The target was a MarR-family DNA-binding transcriptional regulator from Succinivibrio.

Target sequence: MKHCIVALSSTLHRFAREFLERQLKENGLKGIVPSHGDILASLYQKQTLTMQELAGRINRTKATTTVLVDKLEKLELVSRVKSEKDSRVYLVSLTEKGKSYEQLFNQIAENMNSRVMNNLTEDEANLLENLLTRAISGFNK

Starting nanobody (VHH), numbered sequentially along the chain: QVQLQESGGGLVQAGGSLRLSCAVSGITFSSAIMYWYRQAPGKQRELVAIIFTSGNTNYADSAKGRFTISRDNTKNTVYLQMDNLKPEDTAVYYCNAEEDDENYWGQGTQVTVSS

A model of the two together, with the target as the first chain:
């Protein structure tokens, strides 16, 4: 068998997402799927985004992104307001409750990172990241 | 019938401490995310602390380092230990339970911090 880099990466990603789902459920967040987390992660990085910007960041359609934002708004984690520049555009922002959830999501990310690093040294992890980055860049042209 | 009963409020001098309790019945307490909110006169209700079903906790910036949320699943009770109280902490404190996307609220307990 030749190198299994792509297959192993896909397997790692799937287990990481399953781990995330279990962490969310353990914390009582049974109605939240990983794509909701992707929206929140985007807003933790940039506090306010349009619906179209969110859709692009999470790689989903605008319609799907709207459904995800509707759920987060129902849970009072985000709010929508019309843009002052263009009333046809909605801006999505974190609420106070949504901002406070960042601590939980940071803990979940640390737990996932620890699971991955359990069988790697720091040097091995750094090398793996460098090699994966080089492999990914082979698709840039 | 879901009931949330807060207790432990009262009048205290600045620098003092209080421990709030909220006894919960009518839901599966161990499956509920528990919150403390507060509302000062003329202000909007604001989040103070969260304790998730795992025991993980989050705090508003105004509460960090001074307040501690905890839960006892054998007594179906959530607590808020408030230390080094300031006049700005004067508010009605509300217990909130979130189970399966449903929210239940207590009636509130008054905390008054005198200078």

All structures and binding outcomes here were computed, and none came from an assay.

## Trial 1: positions 33 and 35

Threonine in place of the binder's Ile33, together with histidine in place of Tyr35, probably left it binding far less tightly. In the baseline, the best design so far, these CDR1 residues served different parts of the target. Ile33 rested against the loop residues Gly28 and Leu29, while Tyr35 hydrogen-bonded to Lys97 and Tyr101. The variant had no reliable pose. Reduced nonpolar surface and shorter reach were both plausible causes, but they could not be separated.

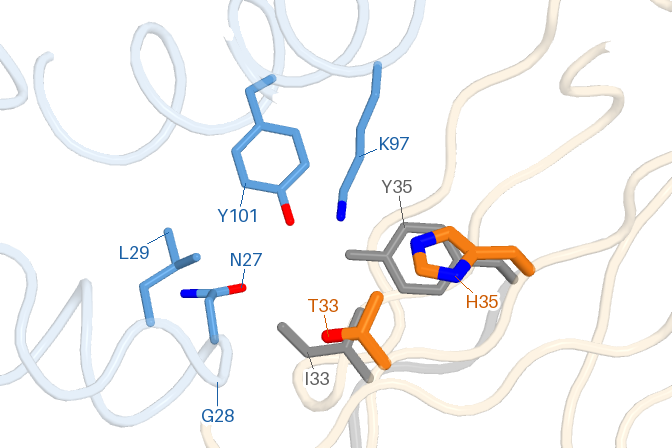
Threonine 33 and histidine 35 with the target's Gly28, Leu29, Lys97 and Tyr101; old side chains are gray, new ones orange and target residues blue. Here and below, any dashes link polar atoms that lie close in one sampled model; a bond that most other predictions lack is treated as absent in the text.

## Trial 2: position 53

When histidine was introduced in place of Thr53 in CDR2, predicted binding declined sharply. The threonine had hydrogen-bonded to the target's backbone at Glu26, Asn27 and Gly28, where a helix gives way to a loop. No dependable complex emerged, perhaps because a ring could not fit so close to the main chain.

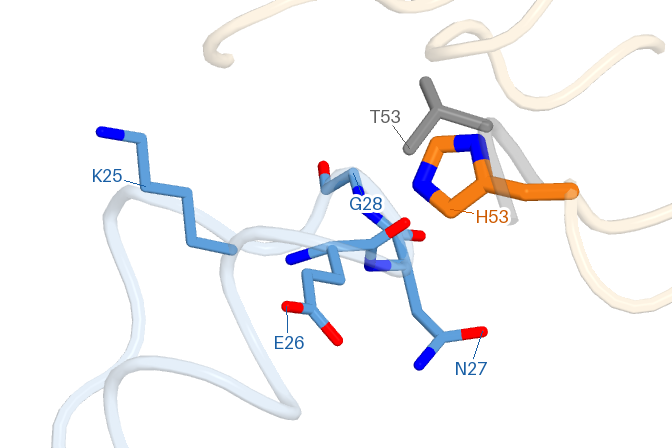
Histidine in place of Thr53, with the target's Glu26, Asn27 and Gly28.

## Trial 3: position 56

With aspartate in place of Asn56 in CDR2, the binder was expected to bind much less readily. The asparagine had hydrogen-bonded to the target's Asn27 and lain against Leu104, and the variant could not be placed with confidence. Aspartate has a similar shape, so the likely problem was losing a hydrogen-bond donor or putting a charge beside the leucine.

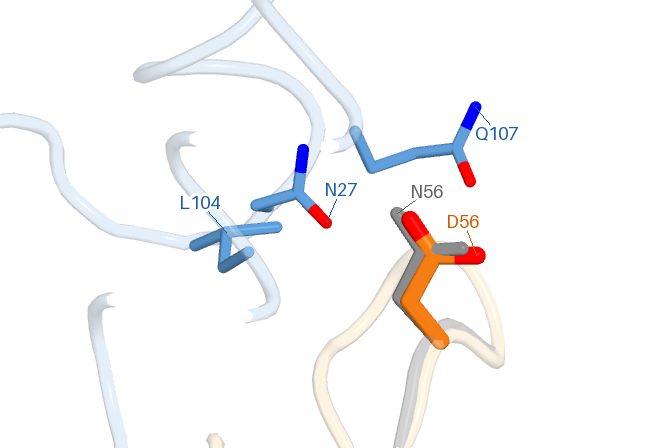
Aspartate in place of Asn56, laid onto the earlier pose, with the target's Asn27 and Leu104.

## Trial 4: position 98

Aspartate in place of Glu98 in CDR3 appeared to impair predicted binding. The glutamate had formed a salt bridge with the target's Lys97. Aspartate kept the charge but gave an uncertain pose, suggesting that the extra methylene was needed to reach the target.

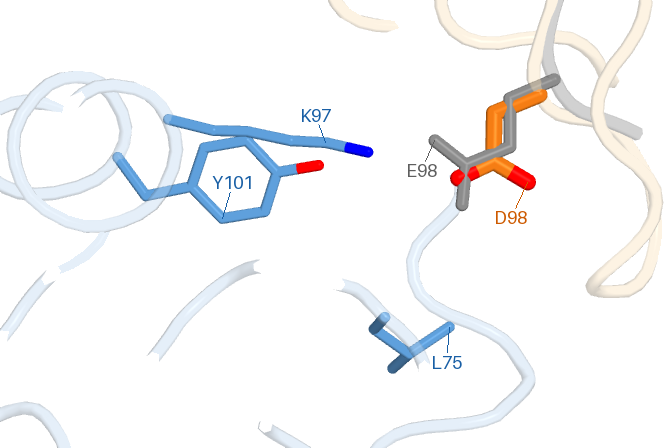
Aspartate in place of Glu98, with the target's Leu75, Lys97 and Tyr101.

## Trial 5: position 33

All told, the variant with tyrosine in place of Ile33 was predicted to bind far more weakly. No convincing pose remained. The isoleucine's contact with the target's Gly28 and Leu29 may have depended on a compact nonpolar shape, which a long aromatic side chain could not supply.

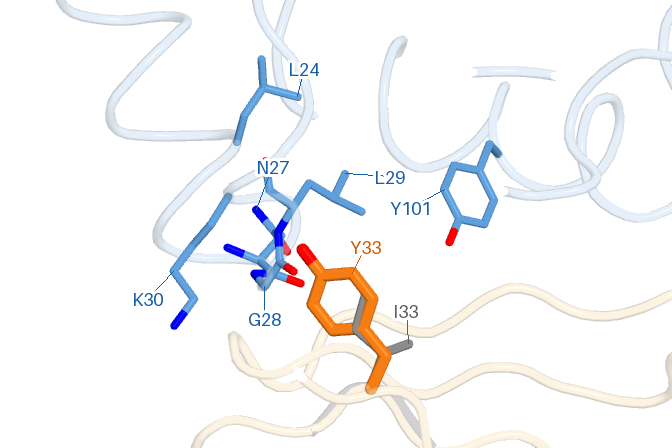
Tyrosine in place of Ile33, laid onto the earlier pose, with the target's Gly28, Leu29 and Lys30.

## Trial 6: positions 31 and 53

Aspartate in place of Ser31, with alanine in place of Thr53, probably left the binder holding the target more tightly. The serine in CDR1 had made no consistent contact, whereas the aspartate formed a salt bridge with the target's Lys30. Alanine gave up the threonine's hydrogen bonds but stayed against the target's Asn27, bonding to it backbone to backbone. The new charge pair, an easier main-chain fit or both could have helped. The two replacements entered the baseline together.

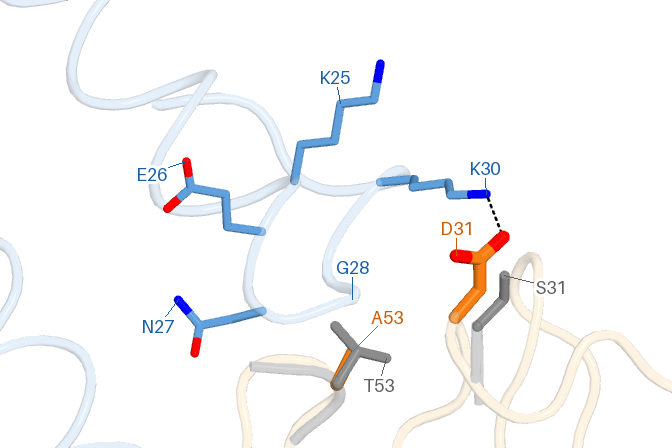
Aspartate 31 and alanine 53, with the target's Glu26, Asn27, Gly28 and Lys30.

## Trial 7: positions 52 and 53

When methionine in place of Phe52 and threonine in place of Ala53 were introduced, modelled binding fell steeply. The phenylalanine in CDR2 had touched the target's Asn27, Tyr101 and Leu104, spanning two helices. The variant lacked a trustworthy pose. Since the starting design had docked with threonine at 53, suspicion fell on the loss of the rigid ring, although methionine was not tested alone.

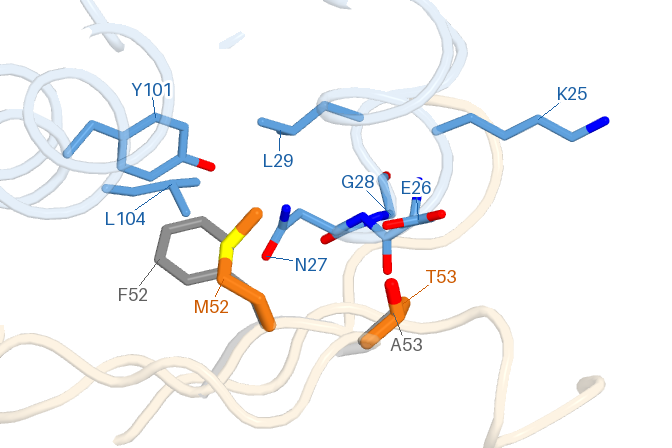
Methionine 52 and threonine 53, laid onto the earlier pose, with the target's Asn27, Tyr101 and Leu104.

## Trial 8: position 33

Given proline in place of Ile33, the binder was predicted to engage the target far less readily. Its position on the target became uncertain. Proline is nonpolar, but it has little reach and constrains the backbone. As with tyrosine, the isoleucine's particular fit against the target's Gly28 and Leu29 seemed to have been lost.

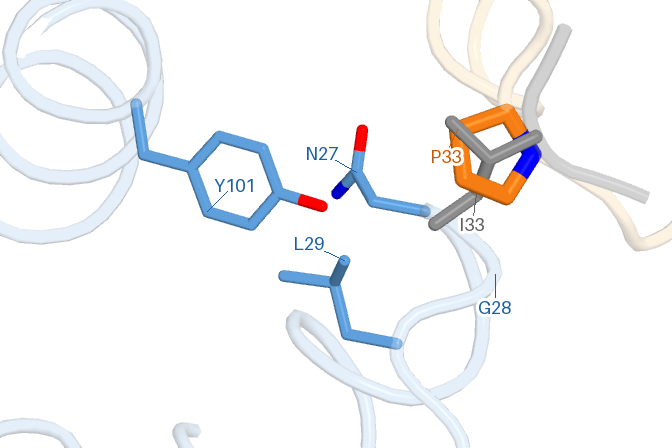
Proline in place of Ile33, with the target's Gly28 and Leu29.

## Trial 9: position 50

Threonine in place of Ile50 in CDR2 appeared to improve computed binding. The isoleucine had leaned on the target's Tyr101, while the threonine only grazed Ser100. These contacts did not explain the gain, though a smaller, polar side chain may have sat more comfortably beside the serine. Thr50 was carried forward.

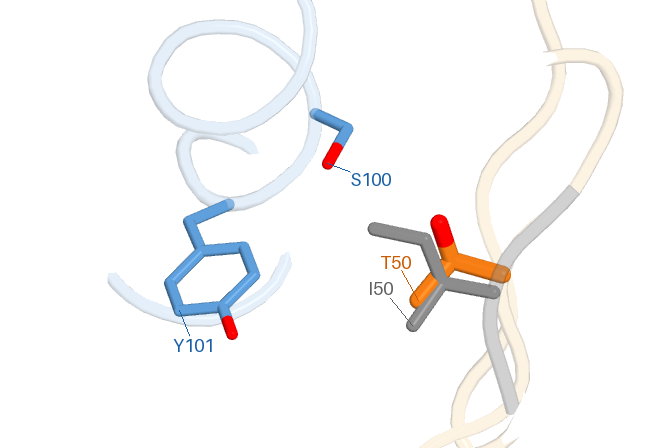
Threonine in place of Ile50, with the target's Ser100 and Tyr101.

## Trial 10: position 100

Overall, the variant with tyrosine in place of the binder's Asp100 was expected to bind more weakly. This CDR3 aspartate had begun with a salt bridge to the target's Lys30 but now made only marginal contact. Tyrosine lay against the lysine, so added contact did not bring a better result. A negative charge nearby may have been worth more than the ring.

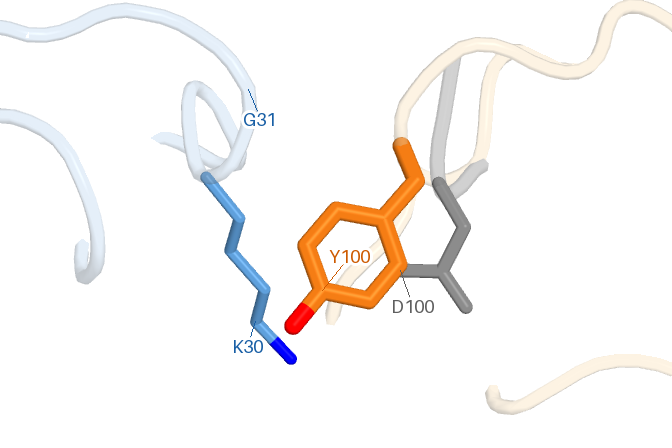
Tyrosine in place of the binder's Asp100, with the target's Lys30 and Gly31.

## Trial 11: positions 31 and 53

Tryptophan in place of Asp31, combined with arginine in place of Ala53, probably loosened binding greatly. No credible pose was found. The pair removed the acidic partner of the target's Lys30 and put a long, positive side chain where alanine had fitted against Asn27. Either replacement could have been responsible.

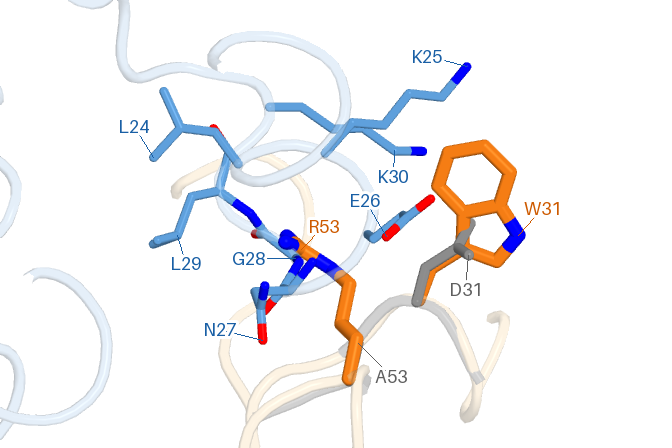
Tryptophan 31 and arginine 53, laid onto the earlier pose, with the target's Asn27, Gly28 and Lys30.

## Trial 12: position 53

Once leucine was introduced in place of Ala53, predicted binding declined. Leucine touched the target's Glu26, Asn27 and Gly28 but lacked the alanine's backbone hydrogen bond. The binder's Ser54 also lost its backbone bond to Glu26, and both it and Phe52 stopped packing against Asn27. Together with the histidine result, this suggested that bulk at 53 held CDR2 away from the target's main chain.

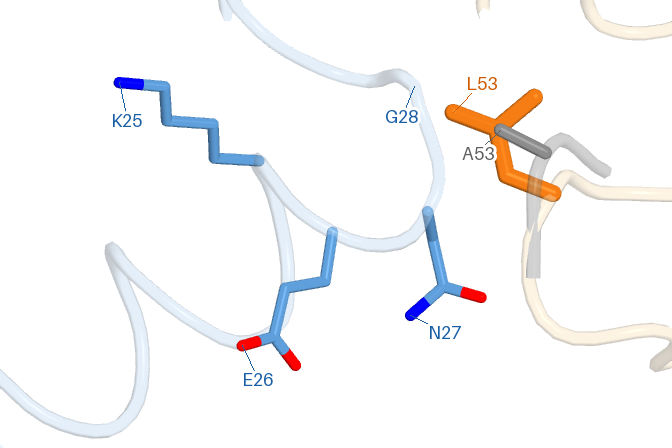
Leucine in place of Ala53, with the target's Glu26, Asn27 and Gly28.

## Trial 13: position 98

With glutamine in place of Glu98, the binder was predicted to bind more readily. The salt bridge to the target's Lys97 became a hydrogen bond, and a second formed to the backbone of Leu75. Glutamine keeps the reach that aspartate lacked and adds a donor, which plausibly let it serve both partners.

Elsewhere, the binder's Thr50 gained a hydrogen bond to the target's Ser100, and its Asn96 gained one to Lys97. The binder's Asp101 shifted from the target's Leu75 to Lys74, and framework Glu46 no longer sat near the like-charged Glu96 of the target. Gln98 joined the baseline.

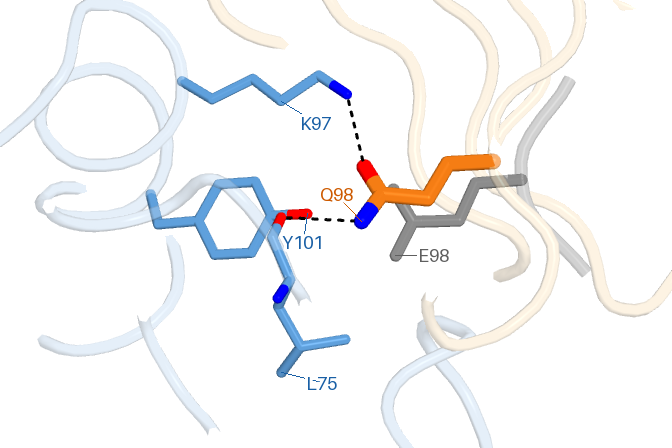
Glutamine in place of Glu98, with the target's Leu75, Lys97 and Tyr101.

## Trial 14: position 54

Leucine in place of Ser54 in CDR2 appeared to have little effect on predicted binding. The serine had hydrogen-bonded to the target's Asn27 and, through its backbone, to Glu26, whereas leucine simply rested on both. The binder's Phe52 and Asn56 also lost contacts with Asn27, and its Asn96 lost the bond to Lys97. The new packing may have offset these losses. Serine was retained.

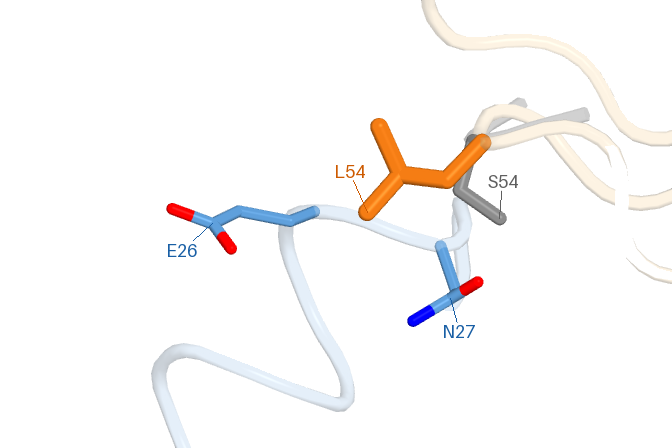
Leucine in place of Ser54, with the target's Glu26 and Asn27.

## Trial 15: position 54

On balance, the variant with asparagine in place of Ser54 bound about as strongly as the baseline in the prediction. It preserved the hydrogen bonds to the target's Glu26 and Asn27 and added packing against Glu26. Position 54 thus seemed more accommodating than 53, but the baseline did not change.

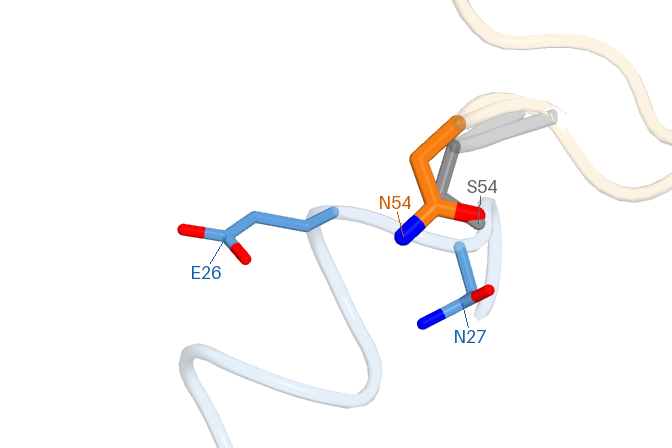
Asparagine in place of Ser54, with the target's Glu26 and Asn27.

## Trial 16: positions 52 and 54

Leucine in place of Phe52, alongside arginine in place of Ser54, probably left the binder holding far less tightly. The pose was unreliable. Because 54 had tolerated other residues, the likelier cause was removal of the ring from the target's Asn27, Tyr101 and Leu104. Arginine's length and charge were never tested there alone, however, and could have contributed.

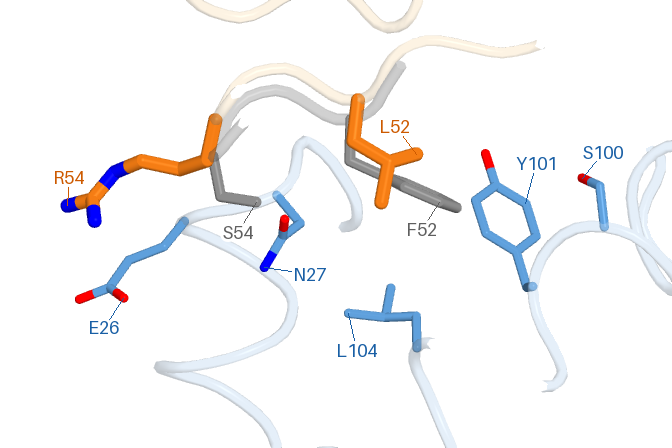
Leucine 52 and arginine 54, with the target's Glu26, Asn27, Tyr101 and Leu104.

## Trial 17: position 35

When lysine was introduced in place of Tyr35, computed binding dropped heavily. The tyrosine had lain along the target's Lys97 and hydrogen-bonded to Tyr101. The variant adopted a different pose, with the lysine bonding to the target's Asn111 and Ser114. Losing the ring and bringing a positive charge toward Lys97 presumably disfavored the original arrangement.

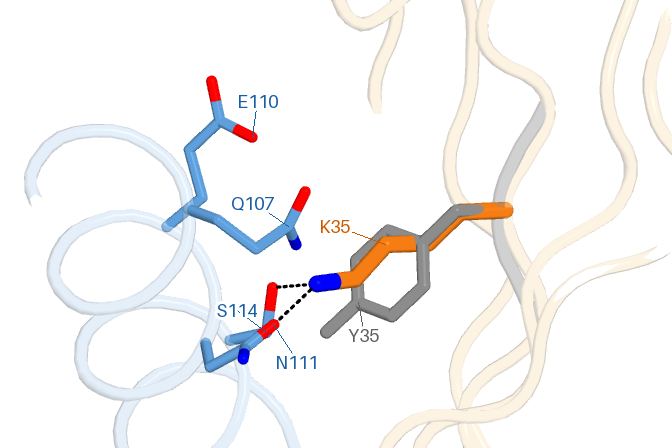
Lysine in place of Tyr35, with the old binder laid onto the new pose and the target's Asn111 and Ser114 drawn.

## Trial 18: position 103

Carrying aspartate in place of Asn103 in CDR3, the binder was expected to bind much less readily. The asparagine had hydrogen-bonded to both Glu76 and Lys97 of the target, while aspartate set a negative charge near Glu76. The binder's Asn96 lost its bond to Lys97, and Gln98 lost its bond to Leu75. A new salt bridge from the binder's Asp101 to the target's Lys74 did not compensate. Repulsion had apparently disturbed the surrounding network.

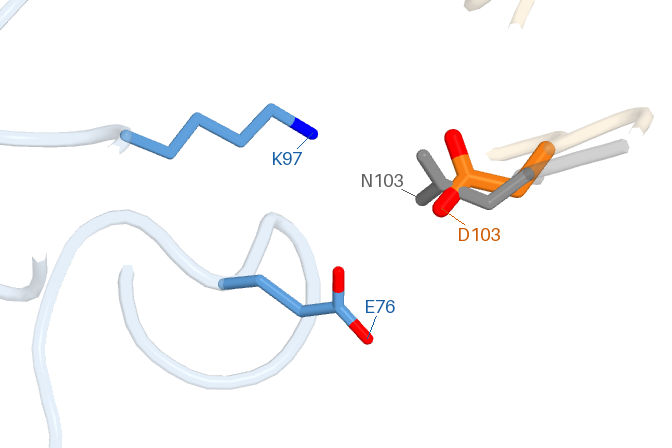
Aspartate in place of Asn103, with the target's Glu76 and Lys97.

## The final design and the target's preferences

The best design came from trial 13 and carried Asp31, Thr50, Ala53 and Gln98. It had a confidently modelled interface and was predicted to bind far better than the start.

Final sequence: QVQLQESGGGLVQAGGSLRLSCAVSGITFSDAIMYWYRQAPGKQRELVATIFASGNTNYADSAKGRFTISRDNTKNTVYLQMDNLKPEDTAVYYCNAQEDDENYWGQGTQVTVSS

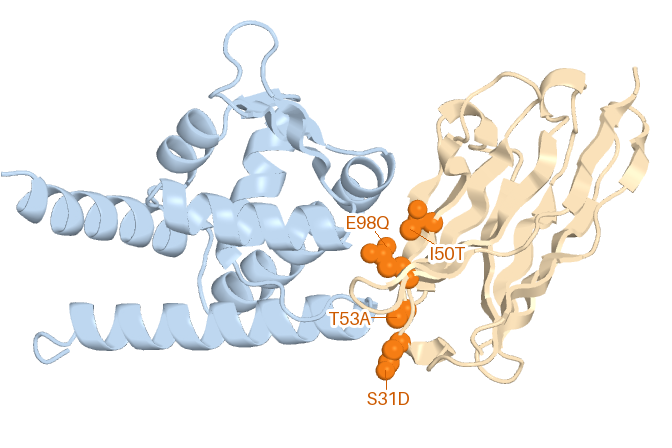
The final complex, with the target pale blue, the binder pale orange and side chains that differ from the start as orange spheres.

Along the target's stretch from Glu26 to Lys30, the predictions favored a close fit. They preferred isoleucine at binder position 33, a small residue at 53 and a neutral amide at 56, while 54 accepted serine, asparagine or leucine. Acidic residues at 31 and 100 suited the target's Lys30, although Asp31 was only ever assessed alongside changes at 53.

Around the target's Tyr101, they favored aromatic rings at binder positions 35 and 52, with the evidence for 52 coming only from paired replacements. Threonine was preferred to isoleucine at 50, beside the target's Ser100.

At the target's Leu75, Glu76 and Lys97, they favored neutral amides able to both donate and accept hydrogen bonds, as the binder's Gln98 and Asn103 did with support from Asn96. The changes to avoid, by these predictions, were bulk at 53, tyrosine or proline at 33, lysine at 35, and aspartate at 56, 98 or 103.